Binding a Dabb family protein with a helical minibinder

How does a small protein cover a surface that mixes greasy, polar and acidic side chains? Burying hydrocarbon is generally favorable, but polar groups pulled out of water need new partners. A site spanning helix and strand on a Dabb family protein from Cytophagaceae poses this problem for a 94-residue minibinder. All structures and binding effects here are computed, and none is measured.

The target sequence is: MLSPISHTAVLKFKPAVSEQEKLEFFKALKNLESISGVQKLEISKQISTKNHFEYFFSMIFDTQEIYDAYSNHSLHNEFVQTYWIPLVEDFMEIDTIKI

The starting binder, our first running best, is: SLSKEEKIARYQREHERLKKELKNAKSSEEEMRVFRKGAELMKRARKEFGTEDEEAQAVLNEIYSEQWQAYKAFMARLRAKRRASGGGSSAAAS

Computed backbone of the complex, before any changes:
Amino acid sequence: MLSPISHTAVLKFKPAVSEQEKLEFFKALKNLESISGVQKLEISKQISTKNHFEYFFSMIFDTQEIYDAYSNHSLHNEFVQTYWIPLVEDFMEIDTIKI
Amino acid sequence: SLSKEEKIARYQREHERLKKELKNAKSSEEEMRVFRKGAELMKRARKEFGTEDEEAQAVLNEIYSEQWQAYKAFMARLRAKRRASGGGSSAAAS
């Protein structure tokens, strides 16, 4: 039996991004929760200085097929084009399964 | 008026022009401008075709996929440059 997939990202905004733009970004990210199969969306702010990323989010998908459907969903694609590409300076994606 | 096929072909040509512009970009700022133009192209195309036309959506998804792949490759190159300059705040143990 395969474990669910944890999809995690850490990100840093571009320097010129306003607090209002960040609020709209996170509102749009929260809306991704409406896509079928998205579970346990968590959004957090980093409080340490151990690296340069400012925010964290994670989601859980039961299978690879469900995760692929999420990645191809029009709402996800609109989020990437409208918010991610214009506002994010750097990010790292980490996809895991439980050991 | 333009047929659906002619409208789709126009978006495909604009996408090809943006790919050429990306190839010719001389700085990360120029590359980001191209990615923003790509996002605007997709916004116009989705507004024109909506979500109900399967043929149009297949073409738009292909354009999107190419834009996203190019953007991720660009971001990976920026990350690699940061590591090579030794300026990163990596917490890697090694």

Does Y71L give better affinity than the running best has? No, predicted affinity is far poorer. Tyr71, on the binder's third helix, rests against target Ile85 and Phe91, and the mutant cannot be placed reliably. Leucine is also hydrophobic, so the ring's size or shape probably matters.

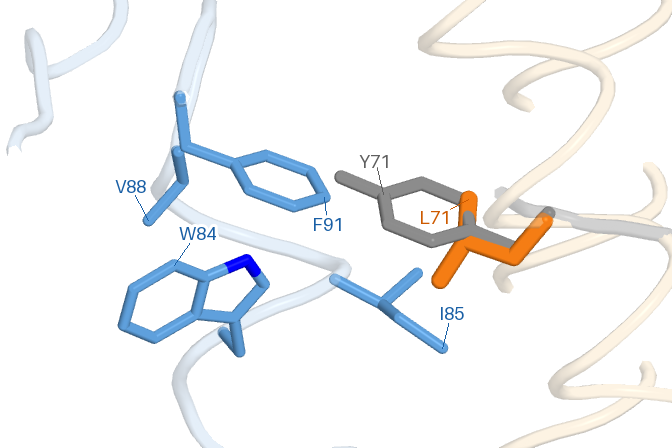
Y71L on the earlier pose, with the old side chain gray, the new orange, and target Trp84, Ile85, Val88 and Phe91 blue. In every panel, a dashed line is a polar contact in that particular model; the description keeps to bonds found in a majority of the models.

True or false: Q67T would outperform the running best? False, the two are predicted to tie. Gln67, also on helix 3, hydrogen-bonds to target Gln81, while the shorter threonine finds no lasting partner. That bond seems to add little. Glutamine stays.

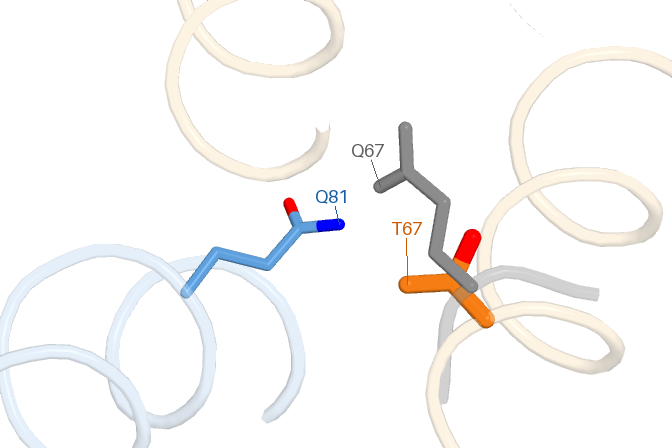
Q67T beside target Gln81.

How would Y64Q change the interaction? It is predicted to weaken it. Binder Tyr64, on helix 3, lies across target Asn77, Val80 and Gln81. Glutamine leaves the pose uncertain, suggesting that even this partly polar patch prefers a broad ring.

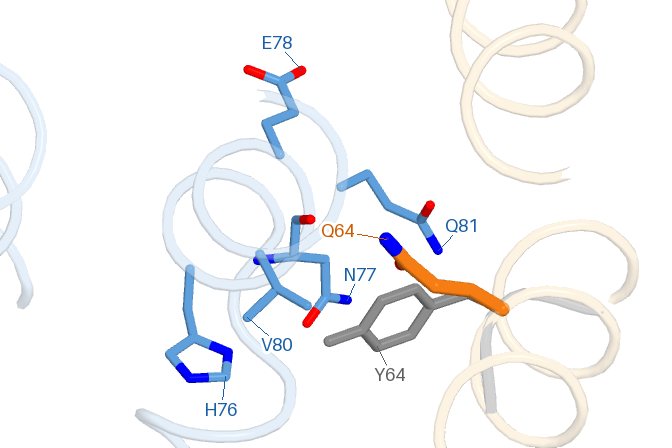
Y64Q on the earlier pose, near target Asn77, Val80 and Gln81.

Does M42H with R82P improve affinity? Yes, predicted affinity is better, and this becomes the running best. On binder helix 2, Met42 only grazes target Gln81, whereas histidine nestles against it. On helix 3, proline gives up Arg82's salt bridges to target Glu89 and Asp90.

The binder also shifts: its Arg46 pairs with target Glu78, and its Asn61 and Trp68 meet target Ser74 and His76, respectively. Its Met32 and Ala39 stop packing against target Ile85 and Gln81. This mutant alone cannot tell us which replacement helps.

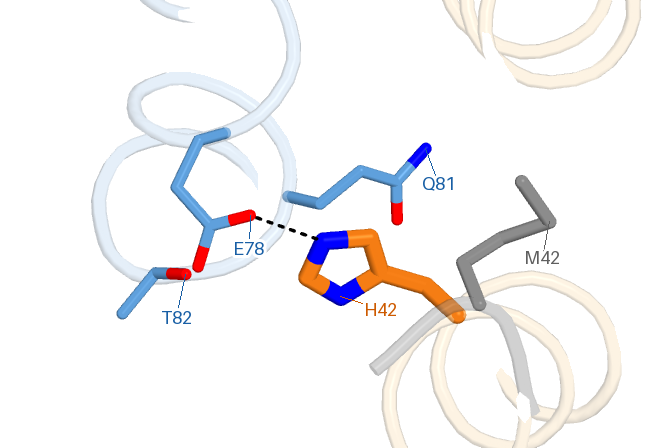
M42H beside target Glu78, Gln81 and Thr82.

True or false: P82R would outperform the running best? True, it is predicted to bind better and is carried forward. Binder Pro82 has no stable partner, while arginine regains a salt bridge to target Asp90 and probably suits the helix better. Only M42H now differs from the start, so histidine accounts for the gain so far.

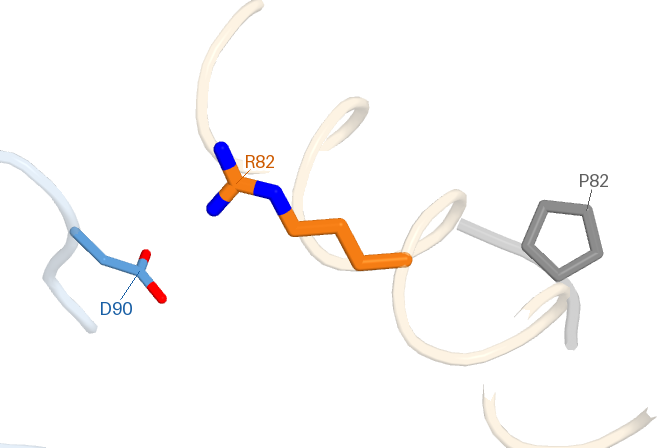
P82R near target Asp90, with the old binder laid onto the new pose.

How would G38N with K72N change the interaction? It is predicted to weaken it greatly. Binder Gly38, on helix 2, just brushes target Gln81, while Lys72, on helix 3, leans on target Phe91 and pairs with Glu93. No dependable pose emerges. Crowding at 38 or lost reach at 72 could be responsible.

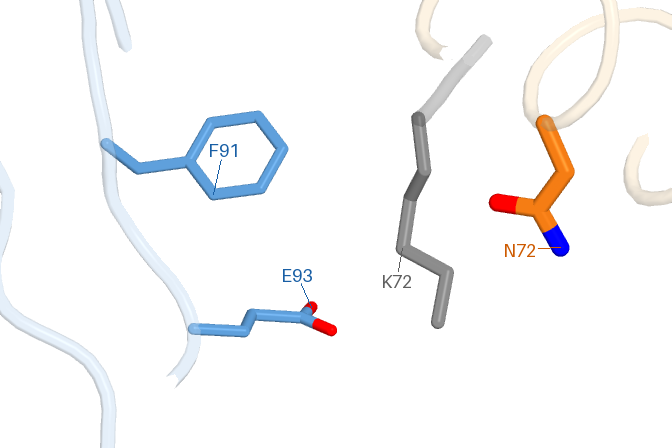
K72N beside target Phe91 and Glu93.

Does W68H give better affinity? No, predicted affinity is far poorer. Binder Trp68 reaches from helix 3 to target His76, Val80, Trp84 and Ile85. The mutant has no convincing placement, plausibly because a smaller, more polar ring cannot cover this largely hydrophobic patch.

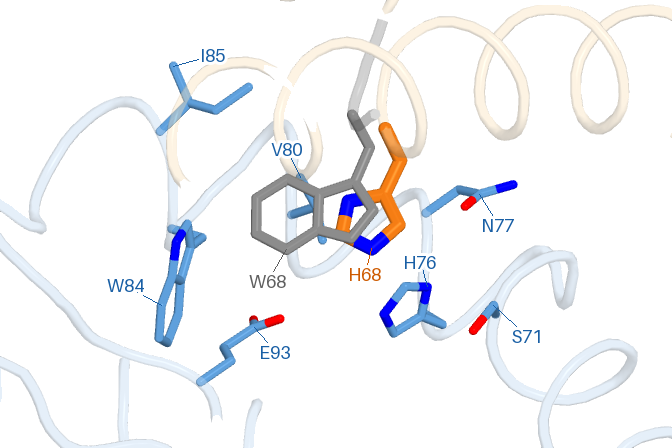
W68H among target His76, Val80, Trp84 and Ile85.

True or false: R79E would beat the running best? False, it is expected to underperform. Binder Arg79, farther along helix 3, forms a salt bridge with target Asp90 and a hydrogen bond to the backbone of Phe91. Glutamate instead brings a negative charge near Asp90, where repulsion is likely.

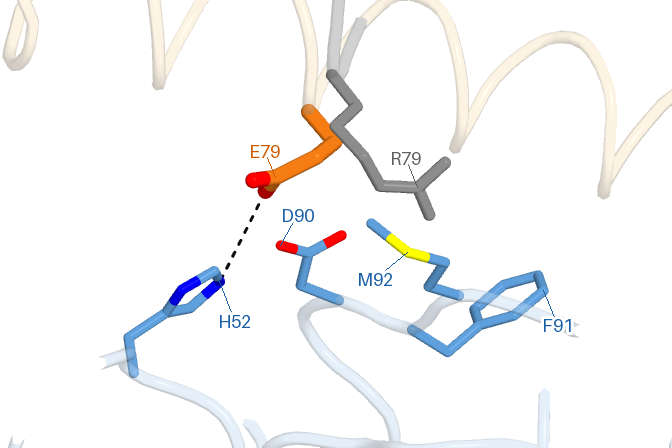
R79E beside target Asp90 and Phe91.

How would A39T change the interaction? It is predicted to strengthen it, making this the running best. Binder Ala39, on helix 2, has a backbone hydrogen bond with target Gln81, whereas threonine lightly touches Gln81, Ile85 and Pro86. Binder His42 gains packing against target Thr82, and binder Asn61 a backbone hydrogen bond with target Asn77, although binder Arg46 packs less against target Glu78. The benefit may come from subtly reseating the helices.

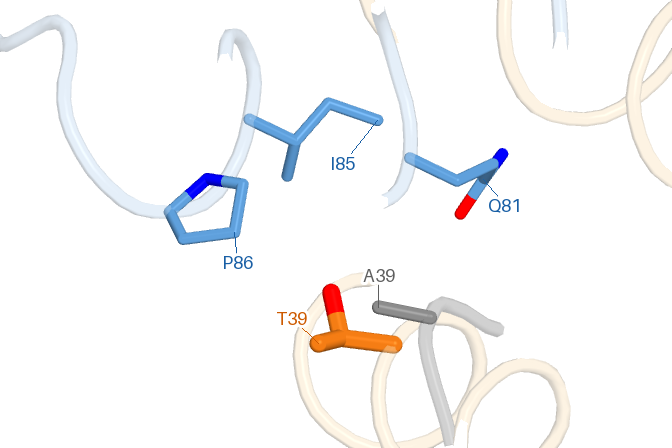
A39T beside target Gln81, Ile85 and Pro86.

Does H42M improve affinity? No, computed affinity is far poorer. Binder His42 hydrogen-bonds to target Glu78 and fits against Glu78, Gln81 and Thr82. Methionine retains only the Gln81 contact, and binder Asn61 and Ser65 lose contacts too. Histidine's polar ring appears to steady the surrounding network.

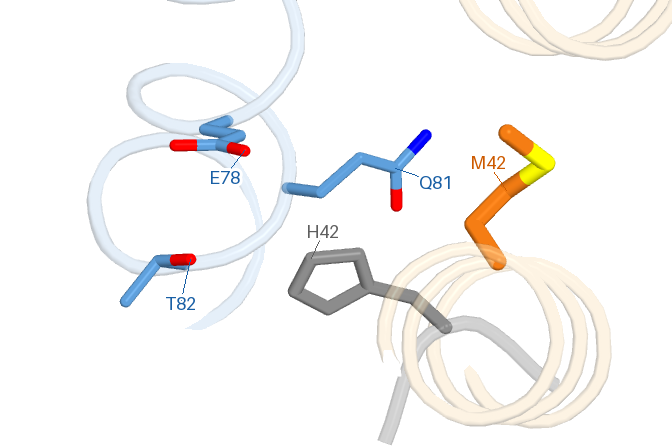
H42M beside target Glu78, Gln81 and Thr82.

True or false: S65H with Y71V would outperform the running best? False, it is predicted to fall far short. On binder helix 3, Ser65 hydrogen-bonds to target Asn72 and Asn77, and Tyr71 covers target Ile85 and Phe91. The mutant's position is unresolved. Given Y71L, losing the ring may suffice, but the bulkier histidine could contribute.

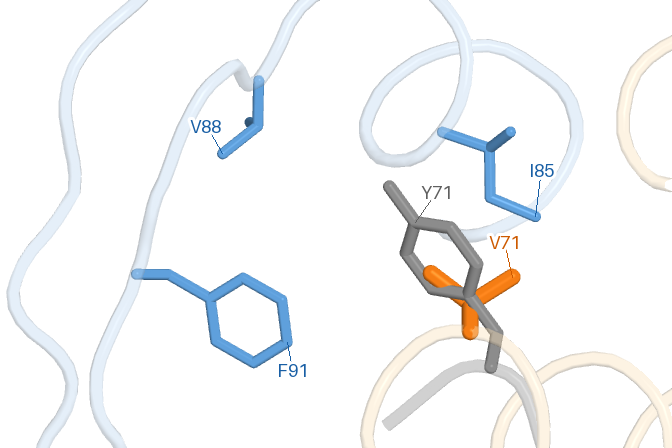
Y71V beside target Ile85, Val88 and Phe91.

How would R79V change the interaction? It is expected to weaken it. Valine merely skims target Asp90, without arginine's salt bridge or its bond to the Phe91 backbone. Since a neutral replacement also hurts, arginine's own contacts seem valuable.

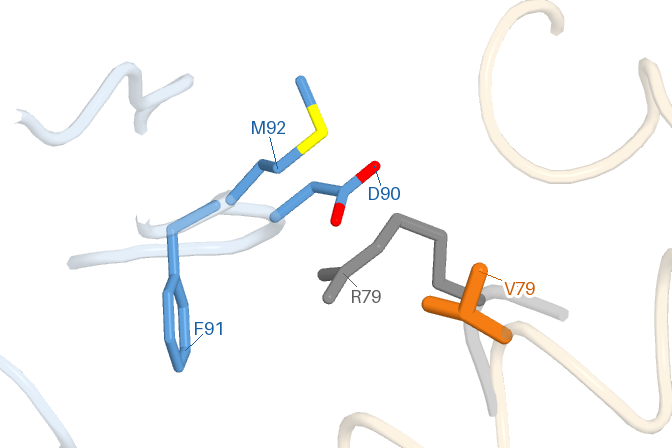
R79V beside target Asp90, Phe91 and Met92.

Does Y64K with Q67S give better affinity? No, predicted affinity is much poorer. The binder loses the ring lying on target Asn77 and Gln81 and the amide bonded to Gln81, and no trustworthy pose remains. The earlier single mutants point toward Tyr64, though neither tests these exact replacements.

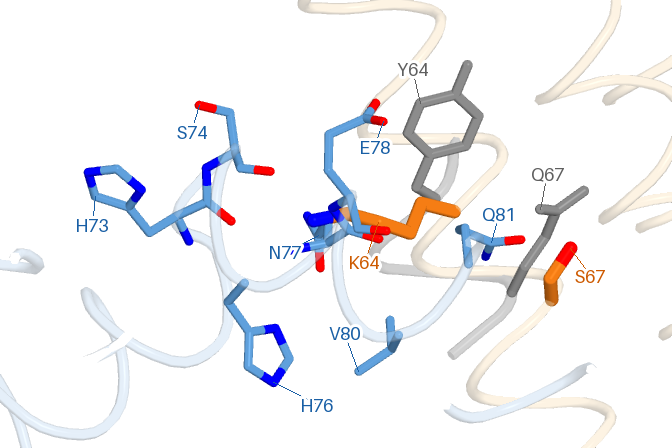
Y64K and Q67S on the earlier pose, near target Asn77, Val80 and Gln81.

True or false: R83A would beat the running best? False, the prediction is a tie. Neither arginine nor alanine at this helix 3 position keeps contact with the target, which probably explains the indifference. Arginine stays.

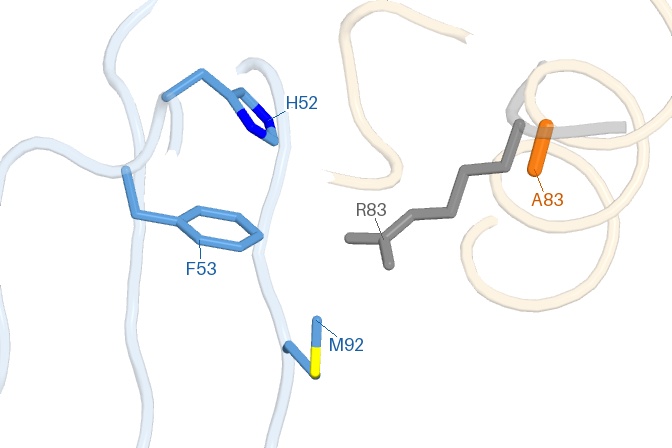
R83A with target His52, Phe53 and Met92.

How would K72L change the interaction? By prediction, it likely wouldn't. Leucine keeps lysine's packing against target Phe91 but loses the salt bridge to Glu93, while binder Thr39 and Gln57 settle against target Ile85 and Ser74, respectively. Either the charge matters little or the new packing compensates. Lysine stays.

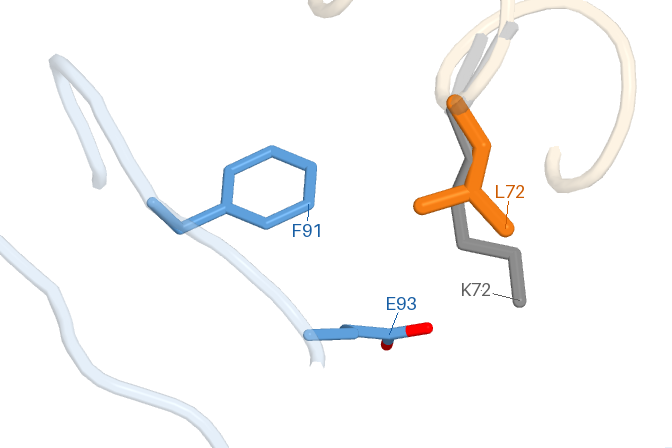
K72L beside target Phe91 and Glu93.

Does N61Y improve affinity? No, modelled affinity is far poorer. Binder Asn61, on helix 3, hydrogen-bonds to target Asn77 and the Asn72 backbone and sits against Ser74. Tyrosine only rests on Asn72, and binder His42, Tyr64 and Ser65 also lose contacts. The ring seems too bulky for this close polar fit.

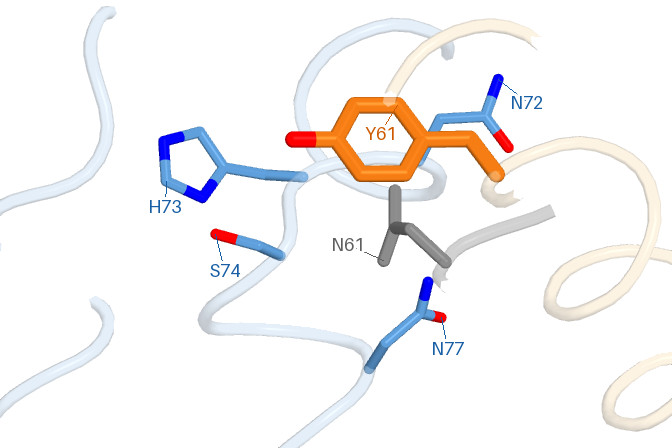
N61Y beside target Asn72, Ser74 and Asn77.

True or false: T51E with S65D would outperform the running best? False, it is predicted to bind far worse. Thr51, in a binder loop, grazes target Glu78, and binder Ser65 bonds to target Asn72 and Asn77. Neither new carboxylate holds a contact. The binder shifts, losing hydrogen bonds from its His42 and Asn61. Repulsion from target Glu78 or a disrupted asparagine network could explain the loss.

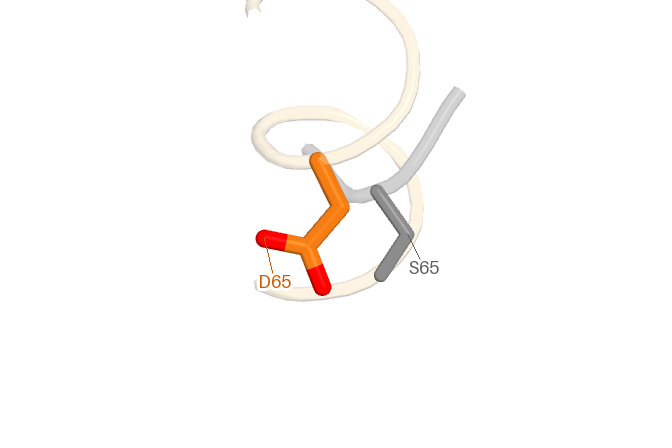
S65D, with the old binder laid onto the new pose and no target residue close enough to draw.

How would H42R change the interaction? It is predicted to weaken it greatly. Like histidine, arginine contacts target Gln81 and Thr82, and it forms a salt bridge to Glu78 and a hydrogen bond to Thr82. Binder Asn61 loses its backbone hydrogen bond with target Asn77, but the contacts do not readily explain so large a drop.

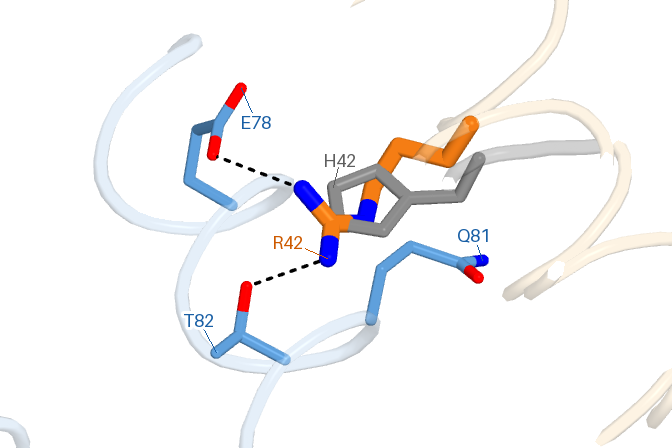
H42R beside target Glu78, Gln81 and Thr82.

The best design overall carries A39T and M42H and is predicted to bind far better than the start, with a confidently modelled interface. Its sequence is: SLSKEEKIARYQREHERLKKELKNAKSSEEEMRVFRKGTELHKRARKEFGTEDEEAQAVLNEIYSEQWQAYKAFMARLRAKRRASGGGSSAAAS

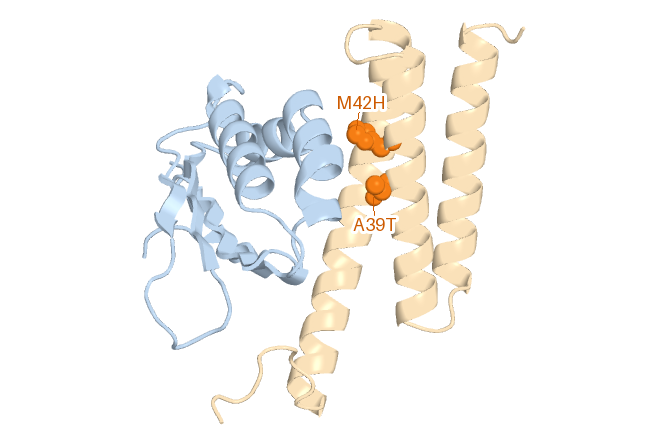
The final complex, with the target pale blue, the binder pale orange, and the A39T and M42H side chains as orange spheres.

What does this target want from a binder? The predictions favor large aromatics along helix 3: Trp68 against target His76, Val80, Trp84 and Ile85, Tyr71 against target Ile85 and Phe91, and Tyr64 across target Asn77 and Gln81. Beside them, they favor compact polar side chains, with binder Asn61 and Ser65 facing target Asn72 and Asn77, His42 facing target Glu78, and threonine at binder position 39.

Near target Asp90, they favor arginine at binder position 79, and arginine over proline at 82, although the latter's salt bridge is not among the final contacts. Binder positions 67, 72 and 83 tolerate threonine, leucine and alanine, respectively. The predictions argue against shrinking the aromatics, putting tyrosine at 61, trading His42 for methionine or arginine, and giving up the positive charge at 79.